User: I have a 76-residue minibinder and its target, a bacterial thioesterase superfamily protein.

Target sequence: MGAQGFLKGAALHRVELDVRVADLNYGNHLGNDSVLAYFHQGRVALLEGLGWSELDVGGAGLIMRSSEVDYRAQALLFDKLQLDIGVAMSARARCRFEYRLARPRDRVLIATGITSMAFFDYGRQRAARPPAQFVNRIDQLNRV

Starting binder sequence: MTLQRVRTRHRFPGADGSRGWVLITAVYYRGSRPVEADVEYKPPGSSRVRRARLPAENLLERAASLLNDSGRVVPF

Predicted starting complex, target first:
Amino acid sequence: MGAQGFLKGAALHRVELDVRVADLNYGNHLGNDSVLAYFHQGRVALLEGLGWSELDVGGAGLIMRSSEVDYRAQALLFDKLQLDIGVAMSARARCRFEYRLARPRDRVLIATGITSMAFFDYGRQRAARPPAQFVNRIDQLNRV
Amino acid sequence: MTLQRVRTRHRFPGADGSRGWVLITAVYYRGSRPVEADVEYKPPGSSRVRRARLPAENLLERAASLLNDSGRVVPF
Repeated sequence: MGAQGFLKGAALHRVELDVRVADLNYGNHLGNDSVLAYFHQGRVALLEGLGWSELDVGGAGLIMRSSEVDYRAQALLFDKLQLDIGVAMSARARCRFEYRLARPRDRVLIATGITSMAFFDYGRQRAARPPAQFVNRIDQLNRV
Repeated sequence: MTLQRVRTRHRFPGADGSRGWVLITAVYYRGSRPVEADVEYKPPGSSRVRRARLPAENLLERAASLLNDSGRVVPF
């Protein structure tokens, strides 16, 4: 994959997906909302594999500040797709998830995305500092 | 109605290889249900950013139609 625009370091998690009937839009291809749902599922799965959730990454949760999605190609019913996800610390004490959705059979890039997340104390309903456990763990995972 | 400010950008291919985009900047709620959204958008090959308020239902499809109606988005 080695493509420009993916975060420094390799993907930290990979999800294999089959495009389902429920994922299609009226044009009989993978819908825009379904791409977003795949990204969300991958983000939650990455965090779950590390022992965390969006609500708790070591004493604070995550809240989305912004996102970008770049829709590149169509996918069709029964396509087998591969979603690669990475996460790294970013400026202003935030973290950033990166997503790359591809079809391996013909090496077509379906979509890419970025979500910028801030840390949030859901119990107190206010901004939080990045938990040290989280920062240390993702920095470790991103070392070569 | 209540307002949530957001910044979510969606980029789509144009027929000539340039990219159009829609930026969702606000979502308006009645209670917990989204009703409308403010968008900025730029069709492929355009230098001009335009603005619209769209129903929240099927927002991304409506936004893609805005780009297509303004010219030159490849259906996706």

How does the starting design sit on the target?

Advisor: The binder's second strand lies alongside the target strand that runs from Met64 to Tyr71. Binder residues Arg7, Arg9 and Arg11 bond backbone to backbone with the target's Ser67, Val69 and Tyr71. Between them, binder His10 touches the target's Leu36, Val69 and Tyr71 and hydrogen-bonds to Tyr71, while Phe12 rests on Tyr71. From the third strand, Arg19 forms a salt bridge with the target's Asp70. Leu60, on the binder's first helix, meets the target helix at Asn32, Asp33 and Leu36. At the tail, Pro75's backbone bonds to the target's Gln74, and Phe76 touches Asn32 and Tyr71. These structures and all the outcomes we discuss are computed from modelled interfaces; no experiment stands behind them.

User: The starting design is the first parent, then. What does the triple mutant His10Trp/Arg11Lys/Arg19Leu do, with two replacements on strand 2 and one on strand 3?

Advisor: Its predicted binding is far weaker, so the parent stays. The model finds no dependable placement for this mutant, so its new contacts can't be read. At stake are His10's contacts with the target's Leu36, Val69 and Tyr71, and the salt bridges or packing that Arg11 and Arg19 direct at Asp70. Losing Arg19's positive charge beside Asp70 may hurt, but the three replacements can't be separated.

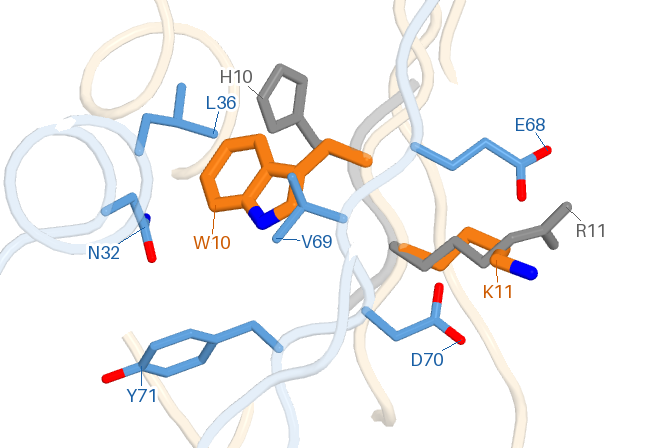
His10Trp and Arg11Lys near target residues Asn32, Leu36, Glu68, Val69, Asp70 and Tyr71, with old side chains gray, new ones orange and the target's residues blue. Here and below, any dashes link polar atoms that lie close in one sampled model; the text follows the consensus of the predictions, so the two can differ.

User: What about Arg7Trp/Arg9Gln, further back on strand 2?

Advisor: This mutant comes out level with the parent, which is kept. Trp7 adds contacts with the target's Ser66 and Glu68, whereas Gln9 gives up Arg9's contact with Glu68. Both positions keep their backbone bonds to the target strand. That shared backbone pairing probably explains why such different side chains make so little difference.

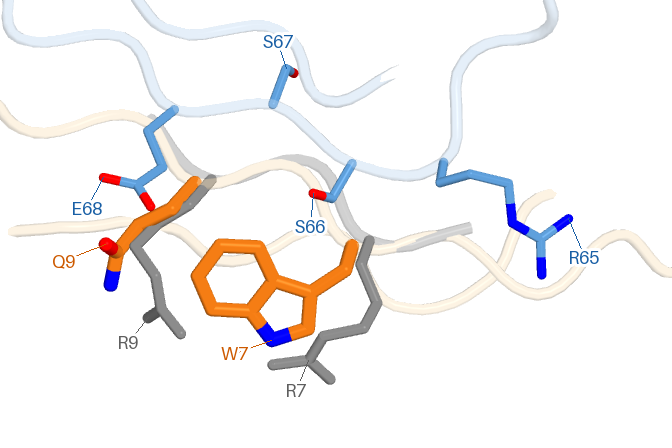
Arg7Trp and Arg9Gln near target residues Arg65, Ser66, Ser67 and Glu68.

User: And Val6Ile/Pro75Leu/Phe76Arg, which alters the loop before strand 2 and the tail?

Advisor: Again there is no real change in the prediction, and the parent stays. Ile6 reaches the target's Met64, which Val6 does not. Leu75 swaps Pro75's backbone bond to Gln74 for side-chain contact with Tyr71, Arg72 and Gln74. Arg76 loses Phe76's hold on Asn32 and Tyr71 and only grazes Gln74. Gains in greasy contact may offset that loss, though the trio doesn't show which replacement matters.

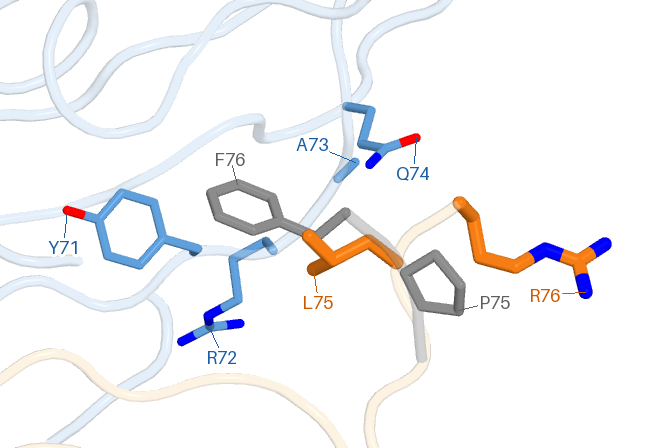
Pro75Leu and Phe76Arg near target residues Tyr71, Arg72, Ala73 and Gln74, with the old binder laid onto the new pose.

User: Now a single replacement on the helix: Glu61Asp. The charge is the same and the side chain is one carbon shorter. What follows?

Advisor: Predicted binding is stronger, and Glu61Asp is carried into the new parent. Glu61 makes only marginal contact with the target's Asn25. Asp61 settles against Asn25, hydrogen-bonds to Asn32 through both its side chain and backbone partners there, and bonds through its own backbone to Asp33. The backbones of Leu59 and Leu60 also bond to Asp33, and Thr8 gains contact with Ser67, while Phe76 loses Asn32. The shorter acid apparently fits this polar corner better, despite lying near Asp33's like charge.

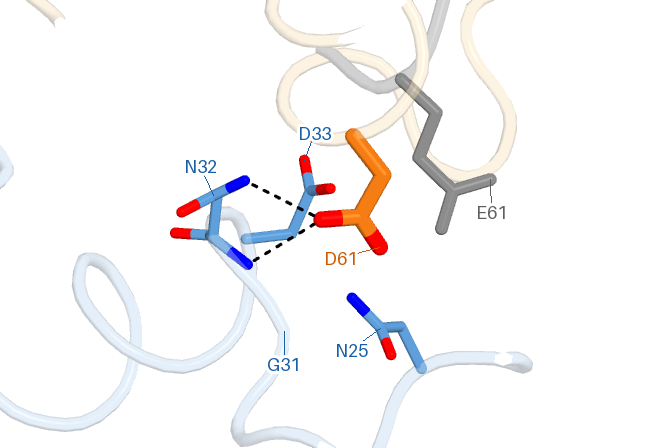
Glu61Asp near target residues Asn25, Gly31, Asn32 and Asp33.

User: From that parent, what does Arg11Leu/Asp61Ser do?

Advisor: The mutant falls behind in the prediction, so the parent holds. Leu11 keeps the backbone pairing and touches the target's Glu68 and Asp70, but cannot form Arg11's salt bridge with Asp70. Ser61 has no lasting contact with the target, so the bonds to Asn32 and Asp33 vanish, as does Leu59's backbone bond to Asp33. Losing an acid's charge at 61 is a plausible cause, but the pair alone doesn't prove it.

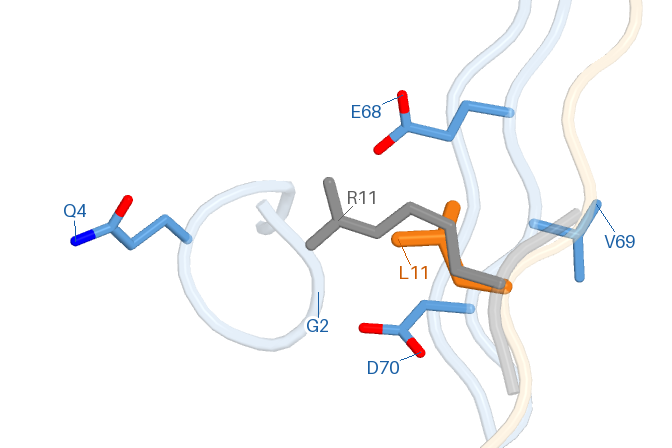
Arg11Leu near target residues Gly2, Gln4, Glu68, Val69 and Asp70.

User: How does Arg7Ala/Phe76Leu compare, trimming one side chain on strand 2 and one at the tail?

Advisor: It is a tie in the prediction, and the parent remains. Ala7 keeps the backbone bonding with the target's Ser67. Phe76 touches Tyr71, Arg72, Ala73 and Gln74 in the parent; Leu76 keeps only Tyr71 and Ala73. A smaller greasy side chain seems enough to hold that end in this pairing.

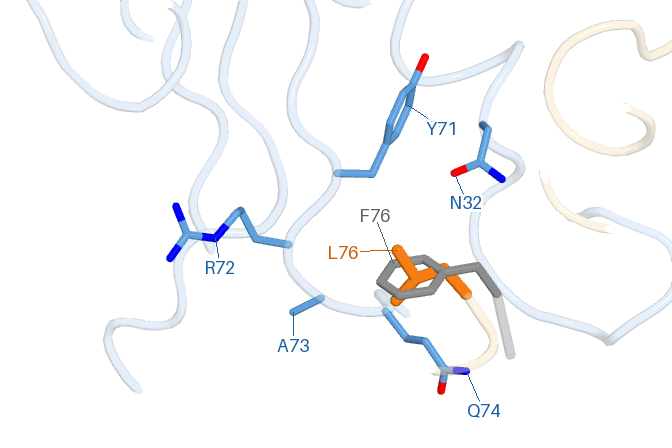
Phe76Leu near target residues Asn32, Tyr71, Arg72, Ala73 and Gln74.

User: And Arg9Lys alone, one positive side chain for another?

Advisor: The mutant scarcely differs from the parent in predicted binding, so the parent stays. Lys9 keeps the backbone bonds to the target's Ser67 and Val69, and the only listed loss is Thr8's contact with Ser67. Keeping both the charge and the strand pairing fits a neutral result.

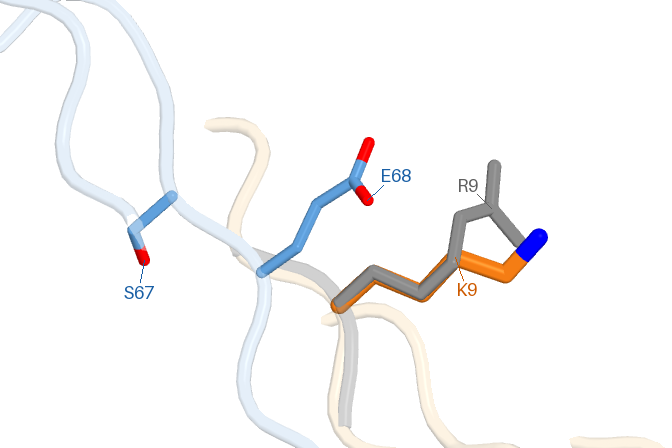
Arg9Lys near target residues Ser67 and Glu68.

User: What about Phe12Leu/Asn58Gly/Phe76His, which touches strand 2, the loop before the helix and the tail?

Advisor: Predicted binding is weaker, and the parent is kept. Leu12 still meets the target's Asn32 and Tyr71, and position 58 stays at the edge of Asp33 either way. The tail changes most: His76 has no lasting contact, and Pro75's backbone bond to Gln74 disappears. A more polar ring may suit this spot less than Phe, but three replacements came together.

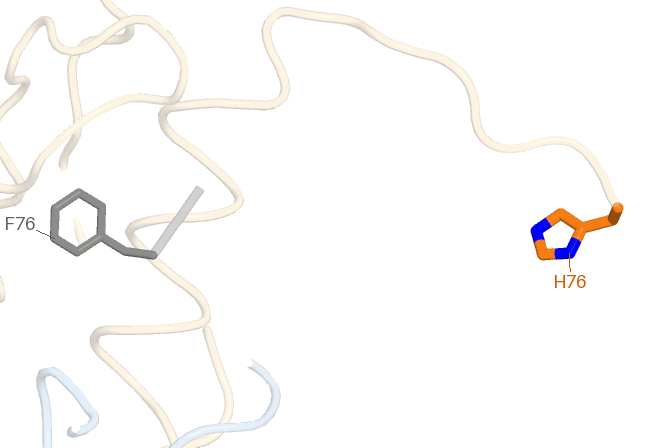
Phe76His, with the old binder laid onto the new pose and no target residue close enough to be drawn.

User: Then Phe12Ile/Asp61Asn/Pro75Thr?

Advisor: This mutant comes out far behind in the prediction, leaving the parent in place. Ile12 keeps the target's Tyr71 but loses Asn32. Asn61 loses every steady contact Asp61 makes with Asn25, Asn32 and Asp33, and Leu59's backbone bond to Asp33 goes too. Thr75's backbone bonds to Asn32 instead of Gln74. Asn is close to Asp in size but uncharged, so the missing charge may matter, though the blame can't be assigned within the trio.

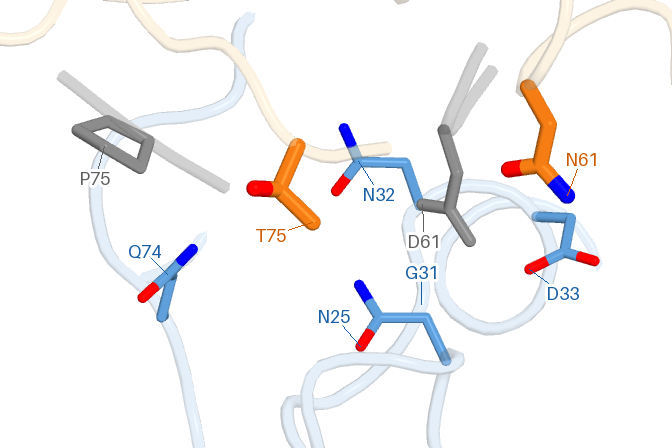
Asp61Asn and Pro75Thr near target residues Asn25, Gly31, Asn32, Asp33 and Gln74.

User: What does Thr8Gln/Leu60Ile do, on strand 2 and the helix?

Advisor: Predicted binding is stronger, and both replacements join the parent. Ile60 keeps Leu60's contacts with the target's Asn32, Asp33 and Leu36, as well as the backbone bond to Asp33. Gln8 only brushes Leu36 and Ser67, where Thr8 rests more firmly on Ser67. Arg7 gains contact with Ser66. These small shifts don't clearly explain the gain or say which replacement brings it.

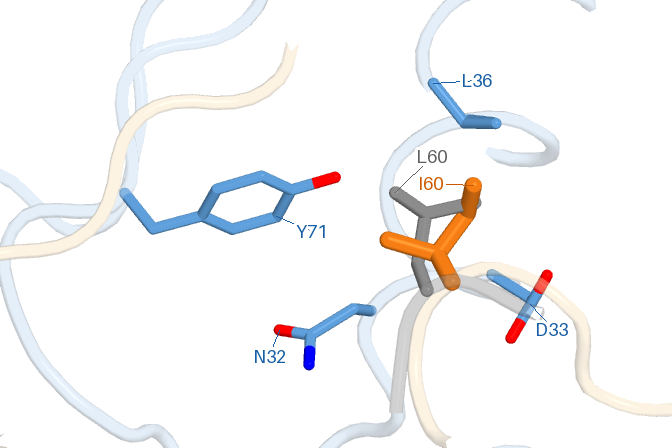
Leu60Ile near target residues Asn32, Asp33, Leu36 and Tyr71.

User: With those in place, what about Arg19Met on strand 3?

Advisor: The two designs are level in the prediction, and the parent stays. Met19 has no steady contact and gives up the salt bridge with the target's Asp70. It also removes a positive charge from beside Arg72, and Asp61 gains a hydrogen bond to Asn25. Relief from that like charge may balance the lost attraction.

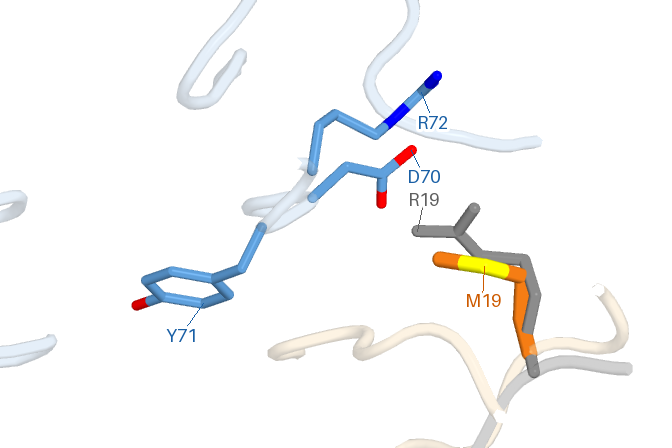
Arg19Met near target residues Asp70, Tyr71 and Arg72.

User: And Arg11Phe/Asn58Arg?

Advisor: No meaningful difference is predicted, so the parent carries on. In this parent, Arg11 forms salt bridges with the target's Glu68 and Asp70. Phe11 loses them but still lies against both residues and keeps the backbone pairing. Arg58 finds Tyr26 in place of Asn58's slight contact with Asp33, while Arg7 loses Ser66. The retained pairing and packing may make up for the missing charge at 11.

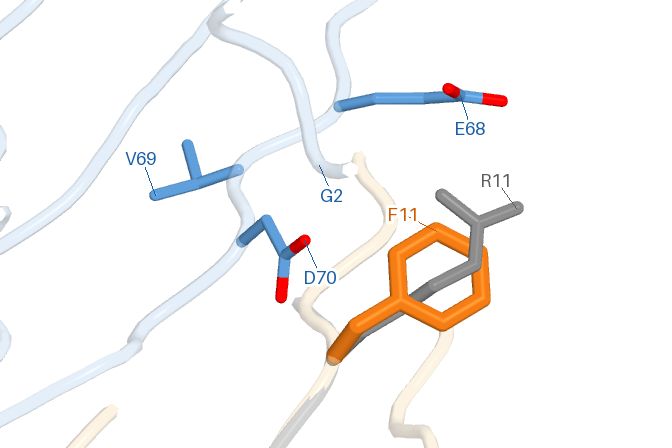
Arg11Phe near target residues Gly2, Glu68, Val69 and Asp70.

User: What follows from Phe12Val/Leu59Glu?

Advisor: Predicted binding is much weaker, and the parent stands. Val12 merely skims the target's Tyr71 and loses Asn32. Glu59 loses Leu59's backbone bond to Asp33, and Ile60 loses both its own bond there and its contact with Asn32. Val's smaller size and Glu's negative charge near Asp33 could each contribute; the pair doesn't separate them.

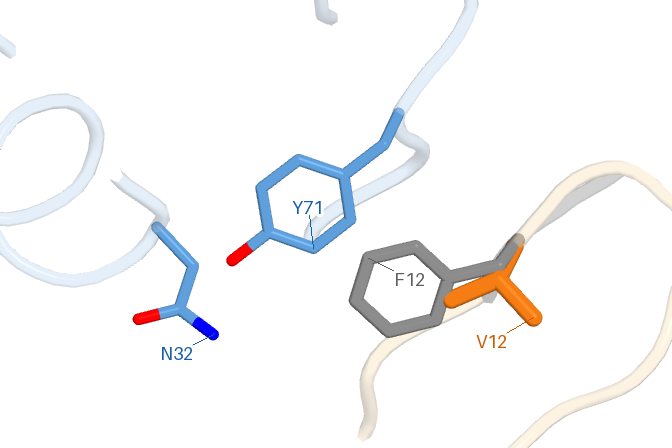
Phe12Val near target residues Asn32 and Tyr71.

User: Does Asn58Arg do anything by itself?

Advisor: Hardly: the mutant matches the parent in predicted binding, and the parent is retained. Arg58 gives up the faint contact with the target's Asp33 and hydrogen-bonds to the backbone of Leu24. One modest contact replaces another, which may be why little changes.

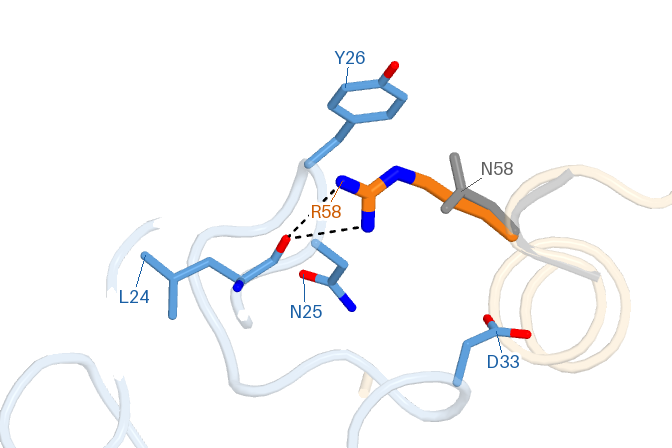
Asn58Arg near target residues Leu24, Asn25, Tyr26 and Asp33.

User: How about Arg7Glu/Arg9Leu, which removes two positive charges from strand 2?

Advisor: The prediction puts it on a par with the parent, which stays. Glu7 keeps contact with the target's Ser66 and the backbone bonding with Ser67. Leu9 keeps its backbone bonds to Ser67 and Val69 and adds contact with Glu68. The backbone seems to matter more here than the side chain's charge.

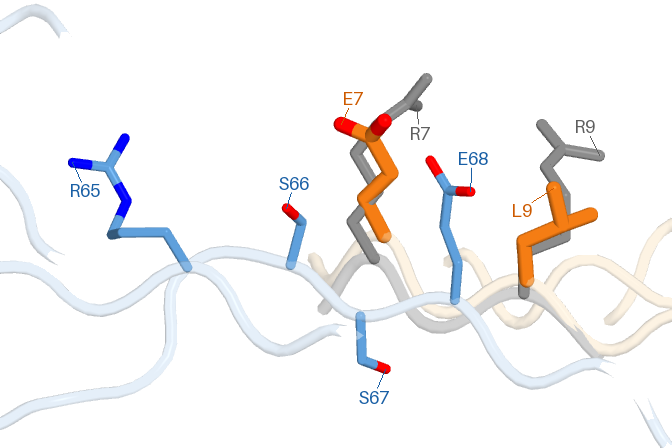
Arg7Glu and Arg9Leu near target residues Arg65, Ser66, Ser67 and Glu68.

User: And Arg11Leu, this time without a change at 61?

Advisor: Predicted binding is essentially unchanged, and the parent remains. Leu11 loses the salt bridges with the target's Glu68 and Asp70 but still touches both and keeps its backbone bonds to Val69 and Tyr71. Packing probably compensates for the charge. This also makes Asp61Ser the likelier culprit in the earlier pair, although that pair was built on a different parent.

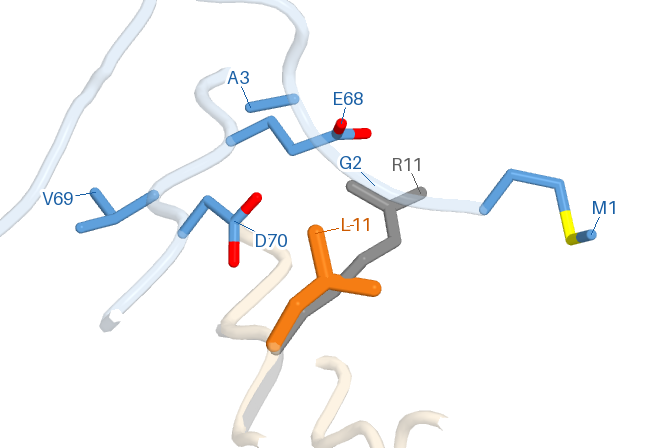
Arg11Leu near target residues Met1, Gly2, Ala3, Glu68, Val69 and Asp70.

User: What about Asn58Ser/Leu59Phe/Asp61Leu, around the start of the helix?

Advisor: It comes out far behind in the prediction, and the parent is kept. The binder shifts on the target, and none of the three new side chains finds a steady contact. Asp61's bonds to Asn32 and Asp33 are gone, along with the backbone bonds from 59 and 60 to Asp33. Greasy Leu61 is a poor match for such polar neighbours, which may contribute, but the trio can't be untangled.

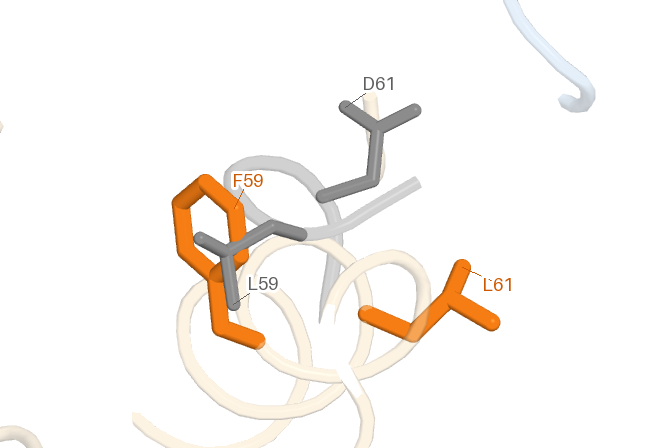
Leu59Phe and Asp61Leu, with the old binder laid onto the new pose and no target residue close enough to be drawn.

User: And Arg9Lys/Arg19Trp/Ile60Val, spread over strands 2 and 3 and the helix?

Advisor: This mutant comes out ahead in the prediction, and all three replacements are carried forward. Lys9 keeps its backbone bonds and touches the target's Glu68. Trp19 trades Arg19's salt bridge for packing against Asp70 and removes the like charge near Arg72. Val60 keeps Ile60's contacts and adds Tyr71, while His10 loses Val69. The extra greasy contact at 60 may help, but no single replacement can claim the gain.

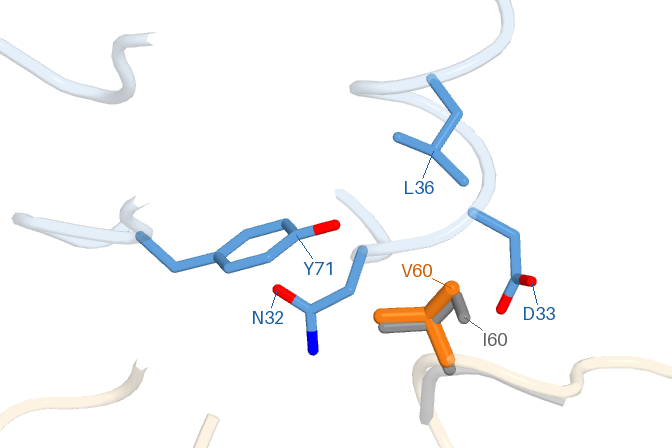
Ile60Val near target residues Asn32, Asp33, Leu36 and Tyr71.

User: Which design is the best overall?

Advisor: That last mutant, which combines Thr8Gln, Arg9Lys, Arg19Trp, Leu60Val and Glu61Asp relative to the start. Its predicted binding is far stronger than the starting design's, and its modelled interface is confident. Whether it truly binds is unknown.

Final binder sequence: MTLQRVRQKHRFPGADGSWGWVLITAVYYRGSRPVEADVEYKPPGSSRVRRARLPAENLVDRAASLLNDSGRVVPF

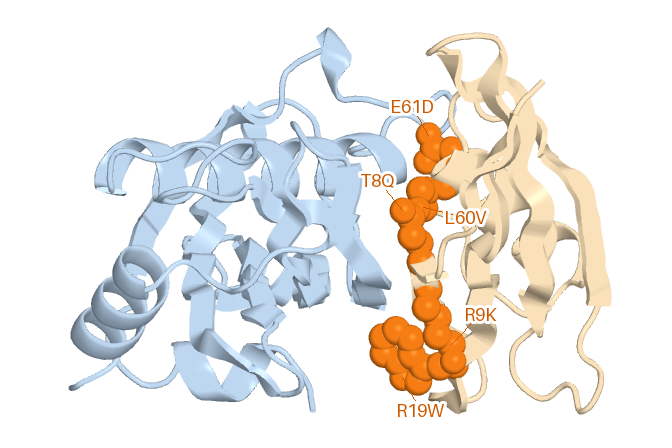
The whole final complex, with the target pale blue, the binder pale orange and the side chains that differ from the start shown as orange spheres.

User: So what does this target want from a binder?

Advisor: The predictions favor a strand paired with the target's Ser67, Val69 and Tyr71, plus a helix start that meets Asn25, Asn32 and Asp33. On the strand, binder positions 7, 9 and 11 work mainly through their backbones. Charged, polar and greasy side chains all hold level at 7 and 9, and Leu or Phe can stand in for Arg at 11.

Position 61 has the clearest preference: Asp. Changing Glu to Asp is a gain by itself, while Ser, Asn and Leu appear only in weaker mutants, always with other replacements. Next to it, position 60 favors a compact greasy side chain, with Ile and then Val appearing in stronger combinations. Leu59 is best kept for now, since Glu and Phe there come only with large losses, again in company.

Phe12 also looks worth keeping against Asn32 and Tyr71, though its smaller replacements were never tested alone. The same caution covers His10, whose one replacement, Trp, came in a failed trio. At 19, Met is neutral and Trp belongs to a stronger mutant, so the salt bridge to Asp70 seems dispensable. The tail at 76 tolerates Leu in a neutral pair, while His appears in a weaker trio. Above all, the predictions advise against disturbing the polar contacts around Asp61, and against reading a verdict on one residue from a group of changes.